# Side-chain replacements in a minibinder against a bacterial SCP orthologue domain-containing protein

Target sequence, possibly a single domain of the protein: MAARRRIDPAAGAQALRQWAQEQDDSQKTAEMKADGSMSPADRAARRRVTATAVRYTLEELAACAPGRSVEVRVPPFGVTQAVAGTVHRRGTPPSVVETDAPTWLALATGRLTWQDALDGGALQASGERCDLSAYLPVVRL

Starting binder, 63 residues: DEEFEDFLYYVEDYLRYRSPEARRRFRELRRNGERRRLRRLFRAFRKQPFRGPLEALIRFLQN

The two are predicted to dock like this:
Amino acid sequence: MAARRRIDPAAGAQALRQWAQEQDDSQKTAEMKADGSMSPADRAARRRVTATAVRYTLEELAACAPGRSVEVRVPPFGVTQAVAGTVHRRGTPPSVVETDAPTWLALATGRLTWQDALDGGALQASGERCDLSAYLPVVRL
Amino acid sequence: DEEFEDFLYYVEDYLRYRSPEARRRFRELRRNGERRRLRRLFRAFRKQPFRGPLEALIRFLQN
């Protein structure tokens, strides 16, 4: 059974679209300036969008691939467990995937493939069933 | 502080899969204003999220 949602799906999808738009804008302007050049309010708004998008996409993964065999960690924003398979008695998963928010959101939307993220060193994956490629992207934009 | 609030959310997610009791006690710590202790753990987490500050927190909550 999938974990209970805490992110309203409409709000999550909107945050993810806004994140994607911001990535496209940065690509056109040779990346955003350092965070120190943004106002505190703008920086806070971007962080909130990222946080909502991460949490939403983690919930989407858990819904489409229910299970507790893989723990996906995207610090500092969220954690989920997903994918059917073997679960340790103490609830500790046999596999852990950990990555940052830009990498996770790129994987979740199909902007980055699992293999390219792995080859580029952008994610940490361990355990027998840590390959999430069959479940990515989670959200097509 | 938004970074701190994101950390607190992250810890609740992490505890959700570990122990309902630890999660409940963590929520109580948030409510009871023991934020100095939680901020100390947050600073350690920011430096080294891969290290065991979350395991130390779970151990504390289970005691």

The site is rich in arginine. The target presents R4 and R6 near its N terminus, R47, R48 and R55 on a helical surface, and E71 and R73 on a strand. A largely nonpolar stretch from V74 to V79 leads into T80 and Q81. The binder meets this surface mainly through helix 1.

All structures and changes in binding described here come from computation, not experiment. Each variant is compared with the working design, the best sequence up to that point, and its replacements are carried forward only if it improves on that design.

## Helix 1 along the target's strands and N terminus

Against the starting design, Y14F+F45A likely ties on predicted binding. Binder Y14 rests on target V79, whereas F14 only grazes E71, R73 and V79. In helix 3, A45 loses the contact F45 makes with target P76. The tie suggests that neither contact is essential, and the starting design stays.

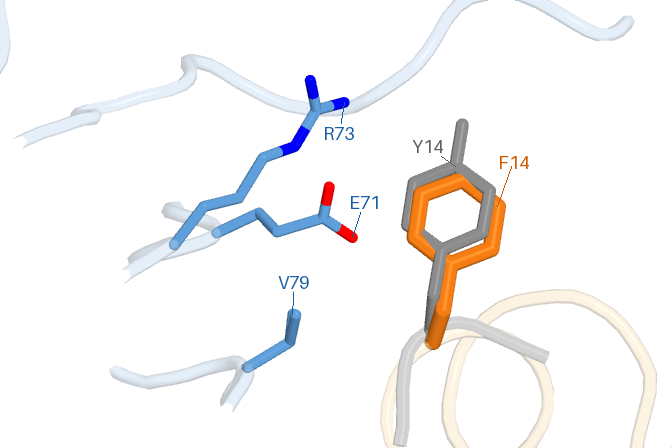
Y14F beside target E71, R73 and V79, with the old side chain gray, the new one orange and target residues blue, as in all close-ups. Each close-up shows one of several predicted models, with close polar atoms joined by dashes; the text goes by what most predictions agree on, which may be fewer bonds.

When E12D is applied, binding to the target is expected to strengthen. Binder E12 hardly reaches target R6, but D12 forms a salt bridge with it. The shorter side chain presumably holds its carboxylate in a better place. Binder R16 also no longer lies near the like-charged R6, although Y14 loses its packing on target V79. E12D enters the working design.

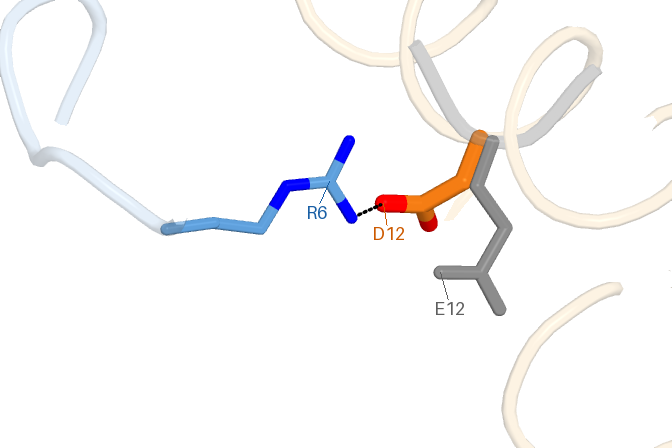
E12D with target R6.

Predicted binding after D6G+Y9W+Y10V+Y17L is much weaker. In the working design, binder D6 pairs with target R47 and R55, Y9 lies against R6 and R55, Y10 covers P75 through V79, and Y17 engages R68, T80 and Q81. The variant cannot be placed reliably on the target, so its contacts are unknown. Removing an acid and two rings probably strips away much of the binding face, and glycine may loosen the helix, but no single replacement can be blamed.

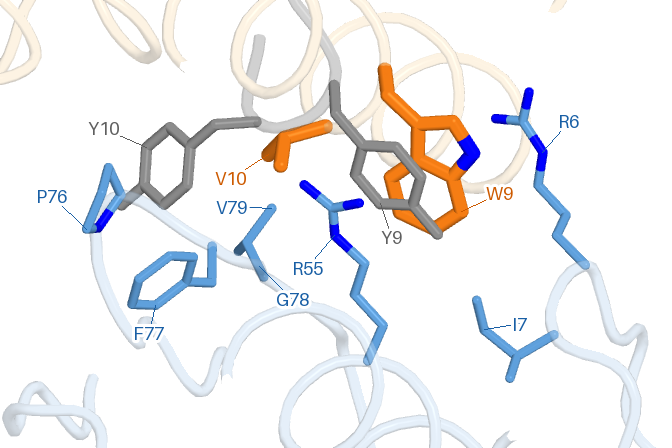
Y10V and Y9W with target R6, R55 and P76 through V79.

After Y14F alone, the computed affinity is about the same. Binder Y14 sits at the edge of contact with target E71, R73 and V79, and F14 settles against E71 and V79. The hydroxyl appears to contribute little, and the working design keeps its tyrosine.

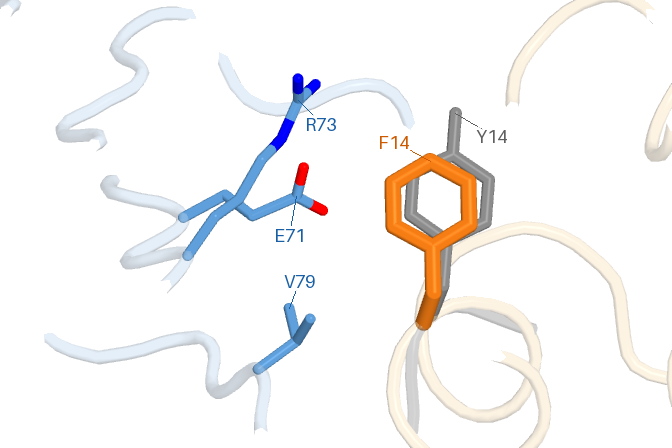
Y14F with target E71, R73 and V79.

Against the working design, Y10F+D13E+Y17F+P53M is predicted to win on binding. Binder F10 covers the same target stretch as Y10, P75 through V79, a surface suited to a nonpolar ring. E13 gives up the packing and backbone hydrogen bond that D13 makes with target V79, but forms salt bridges with R4 as well as R6. F17 loses the hydrogen bond to target T80 while still lying on T80 and Q81. Position 53, in helix 4, has no lasting target contact either way. The longer reach of E13 is a plausible source of the gain, although it is not tested alone. All four replacements are carried forward.

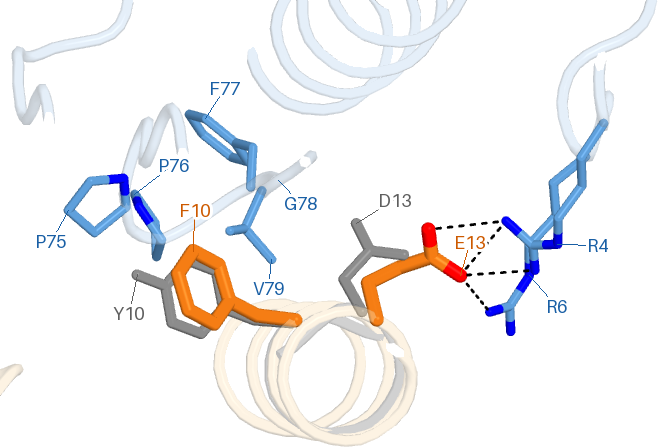
Y10F and D13E with target R4, R6 and P75 through V79.

With Y9H+Y14F+F17I+R51P, binding is expected to weaken. Binder H9 hydrogen-bonds to target R55 but loses the packing of Y9 on R6, and the neighboring salt bridge from binder D12 to R6 disappears. I17 touches target V79, T80 and Q81 without the backbone hydrogen bond to R68. F14 remains peripheral, and P51 loses a faint loop contact with target R73. A looser hold on R6 may explain the decline, and the variant is set aside.

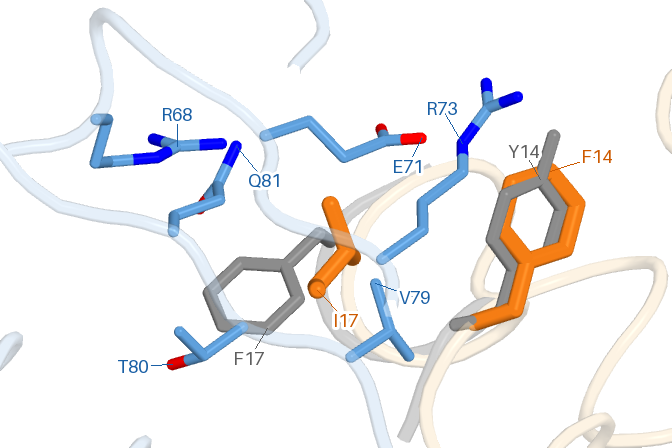
F17I and Y14F with target R68, E71, R73 and V79 through Q81.

Modelled binding after Y14L+R18Y is about the same. Binder L14 rests on target V79, which Y14 only brushes. R18 forms a salt bridge with target E71 but lies near the positive R73; Y18 instead hydrogen-bonds to E71 and lies against G91 and P93. These exchanges seem to balance, and neither is kept.

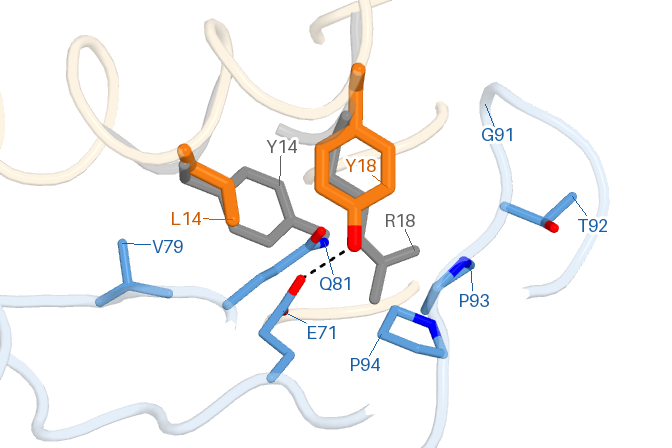
R18Y and Y14L with target E71, V79, Q81 and G91 through P94.

After R18Q, the predicted affinity is essentially unchanged. Binder Q18 only skims target E71 and Q81, while Y14 regains contact with V79. Losing the salt bridge to E71 may cost little because the repulsion from target R73 goes with it. R18 stays.

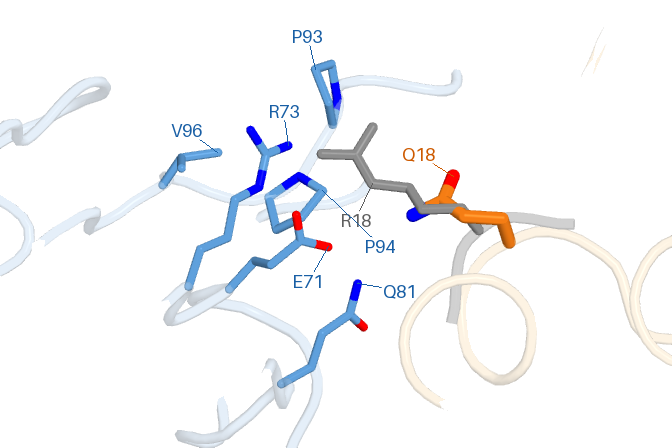
R18Q with target E71, R73, Q81 and V96.

## Helices 2 and 4 and target R73

Compared with the working design, L29M+L54E is predicted to bind better. Position 29, in helix 2, makes no persistent target contact as either residue. Nor does L54 in helix 4, but E54 lies against target R73 and forms a salt bridge with it. Giving this arginine an acidic partner is the more evident explanation, although an indirect effect of M29 cannot be excluded. Both replacements are kept.

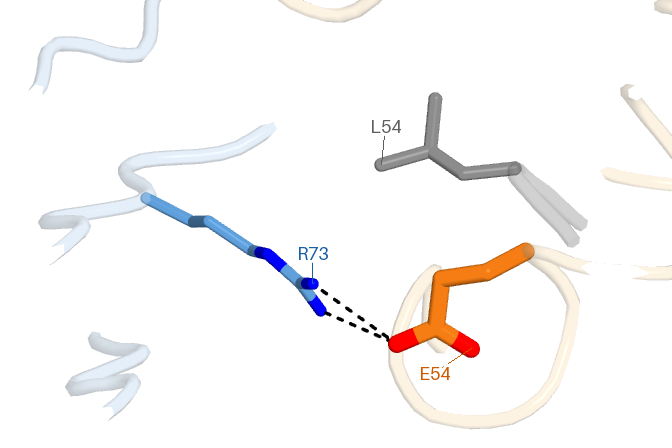
L54E with target R73, the old binder superimposed on the new pose.

## The middle of helix 1

When Y14F is applied in this new background, binding is expected to remain about the same. Binder Y14 and F14 both rest against target E71, so the hydroxyl again seems dispensable. The working design is unchanged.

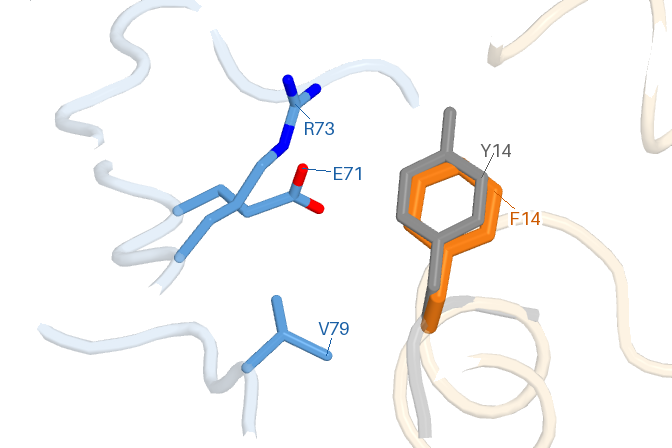
Y14F near target E71, R73 and V79.

Computed binding after F10I+E13F is far weaker. Binder I10 only grazes target P76 through V79, where F10 sits firmly. F13 lies on target V79, T80 and Q81, abandoning the salt bridges of E13 to R4 and R6. The binder shifts, and its R18 loses target E71. The new nonpolar contacts apparently cannot make up for the combined loss of the ring at 10 and the charge at 13.

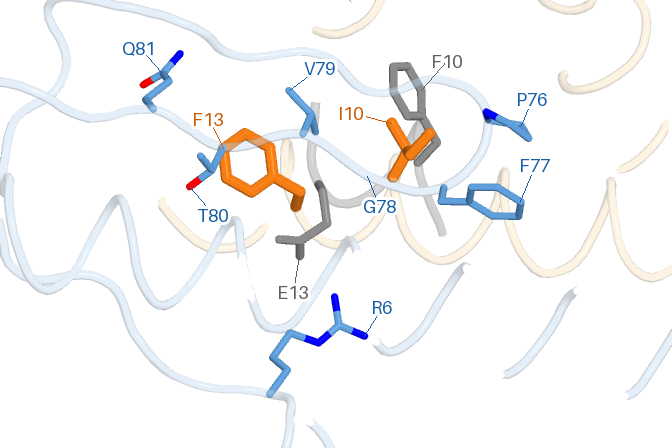
F10I and E13F with target R6 and P76 through Q81.

After E13M+R18F, the predicted affinity is much lower. Binder M13 touches target R6 but cannot form salt bridges with it or R4, and F18 loses target E71 without finding another partner. Since R18Q is tolerated earlier, the missing carboxylate at 13 is the likelier cause, though this variant does not separate the two.

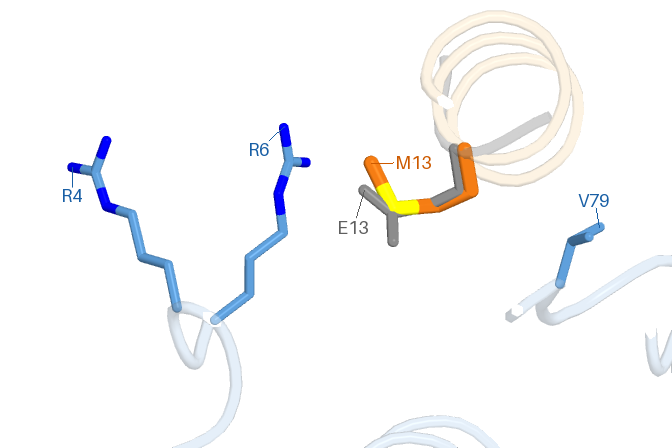
E13M with target R4, R6 and V79.

## The target's helical face and the margins of the site

Against the working design, D6F+R27E+R51H+E54Q is predicted to lose on binding. Binder D6 forms salt bridges with target R47, R48 and R55, whereas F6 merely lies against R47, R48, A51 and F77. Q54 loses target R73, and H51 lacks the hydrogen bonds that R51 now makes to target E98 and Q124. E27 removes a positive charge near target R6, and binder E3 gains a salt bridge to R47, but these changes seem too small to offset the lost polar contacts.

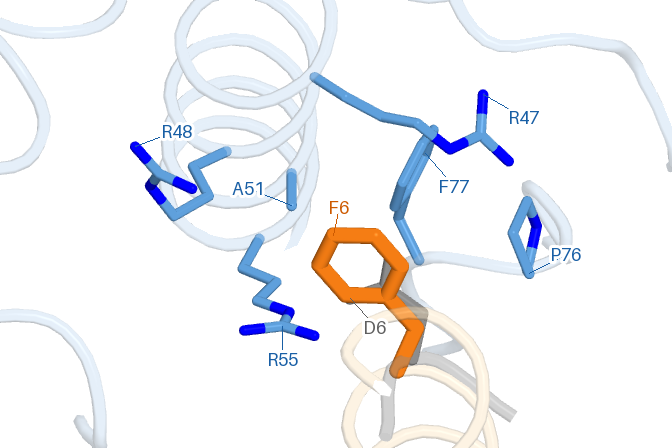
D6F with target R47, R48, A51, R55 and F77.

With F7L, modelled binding weakens. Binder L7 actually sits more closely on target P76 than F7 does, while E54 loses its packing against target R73. The local contacts do not explain the decline; the ring may help support the binder's own fold. F7 stays.

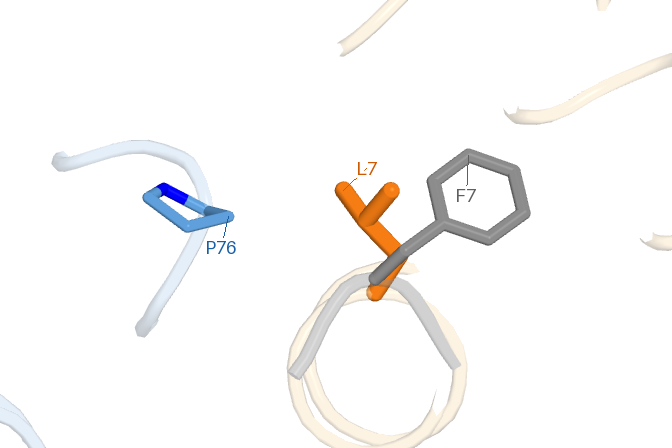
F7L with target P76.

Predicted binding after N32R is about the same. Neither side chain at this helix 2 position holds a contact with the target, which fits the lack of effect. Binder E2 gains some packing on target R48, without evident benefit, and N32 is retained.

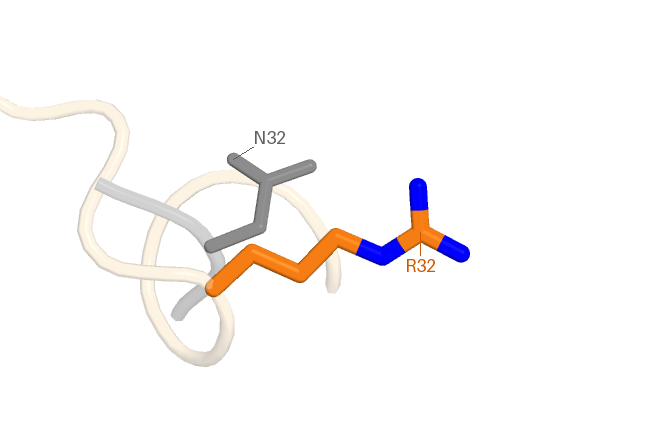
N32R, with no target residue near enough to be drawn.

## Helix 1 from end to end

After D12E+E13D+F17Y+R18Y, the modelled affinity is lower. The first three replacements restore starting residues. Binder E12 loses target R6, and D13 keeps R6 and regains V79 but no longer reaches R4. Y17 recovers hydrogen bonds to target R68 and T80, while Y18 loses E71. The decline is consistent with acid length mattering at 12 and 13, and the recovered hydrogen bonds do not appear to compensate.

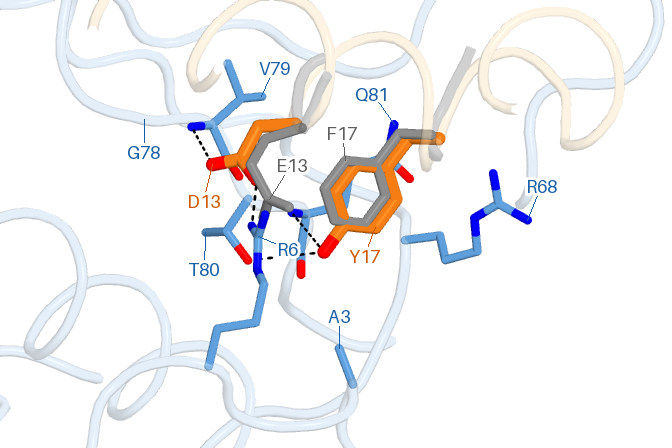
F17Y and E13D with target R6, R68 and G78 through Q81.

Relative to the working design, E3Q is predicted to bind about equally well. Binder E3 and Q3 both lie against target R47 without a salt bridge, so the charge seems unimportant here. E3 is kept.

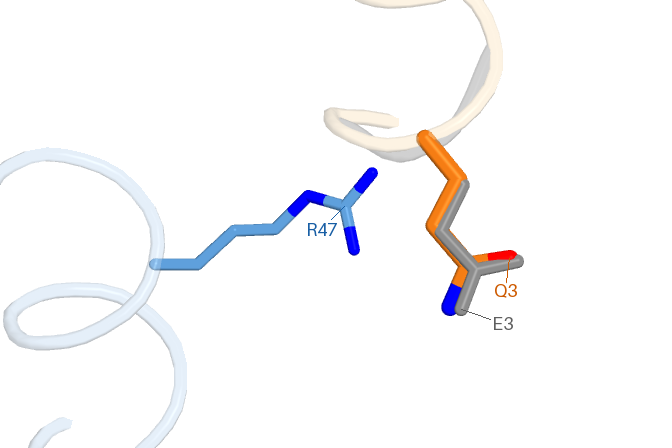
E3Q with target R47.

When E2L is applied, binding is expected to stay about level. Binder E2 touches target R47 and forms a salt bridge with R48; L2 lies against A44, R47 and R48. Nonpolar contact apparently substitutes for the charge pair at this end of the helix, but offers no reason to replace E2.

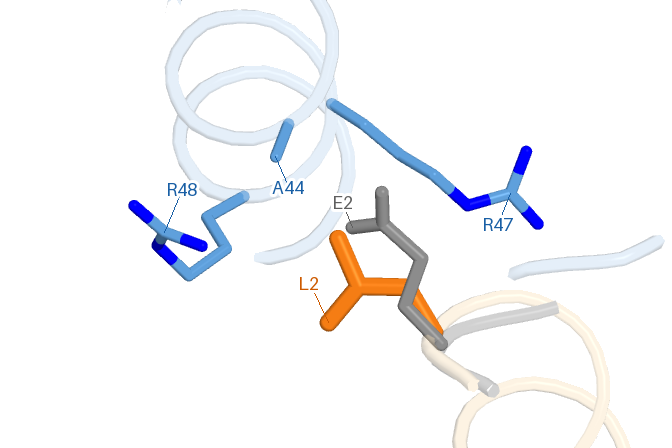
E2L with target A44, R47 and R48.

Computed binding after E2D+F10Y+E13D+R18Y is much weaker. Binder D2 keeps the salt bridge to target R48 but loses R47, and Y10 covers the same residues as F10. D13 again trades target R4 for V79, and Y18 exchanges the salt bridge to E71 for a hydrogen bond and packing. Binder R16 and F50 also lose their packing on target R4 and R73, respectively. Losing R4 may contribute, but these modest changes do not fully account for so large a drop.

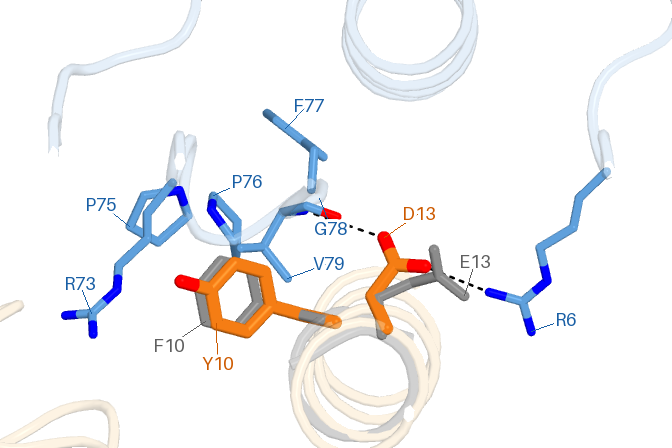
F10Y and E13D with target R6, R73 and P75 through V79.

## The complete interface

The best design overall carries Y10F+E12D+D13E+Y17F+L29M+P53M+L54E. It is predicted to bind far better than the starting design, and its interface is modelled with confidence.

Final binder: DEEFEDFLYFVDEYLRFRSPEARRRFREMRRNGERRRLRRLFRAFRKQPFRGMEEALIRFLQN

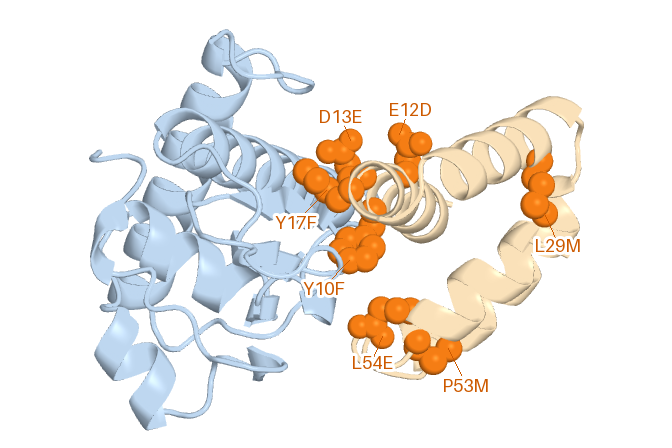
The whole final complex, with the target pale blue, the binder pale orange and side chains that differ from the start as orange spheres.

The predictions favor acidic side chains placed to reach the target's arginines: binder D6 for R47, R48 and R55, D12 for R6, E13 for R4 and R6, and E54 for R73. Length appears to matter as well as charge, with aspartate preferred at 12 and glutamate at 13. Only the preference at 12 rests on a single replacement; the others are inferred from combined changes.

Between these charge pairs, the models favor aromatic rings: binder Y9 against target R6 and R55, F10 on P75 through V79, and F17 on T80 and Q81. F7 is also preferred to leucine despite its slight contact with the target. Binder positions 2, 3, 14, 18 and 32 accept some replacements with little predicted change. The changes to avoid are those seen in variants predicted to bind less well, chiefly removing the acids at 6, 13 or 54, shortening E13, and exchanging the rings at 7, 10 or 17 for smaller aliphatic side chains.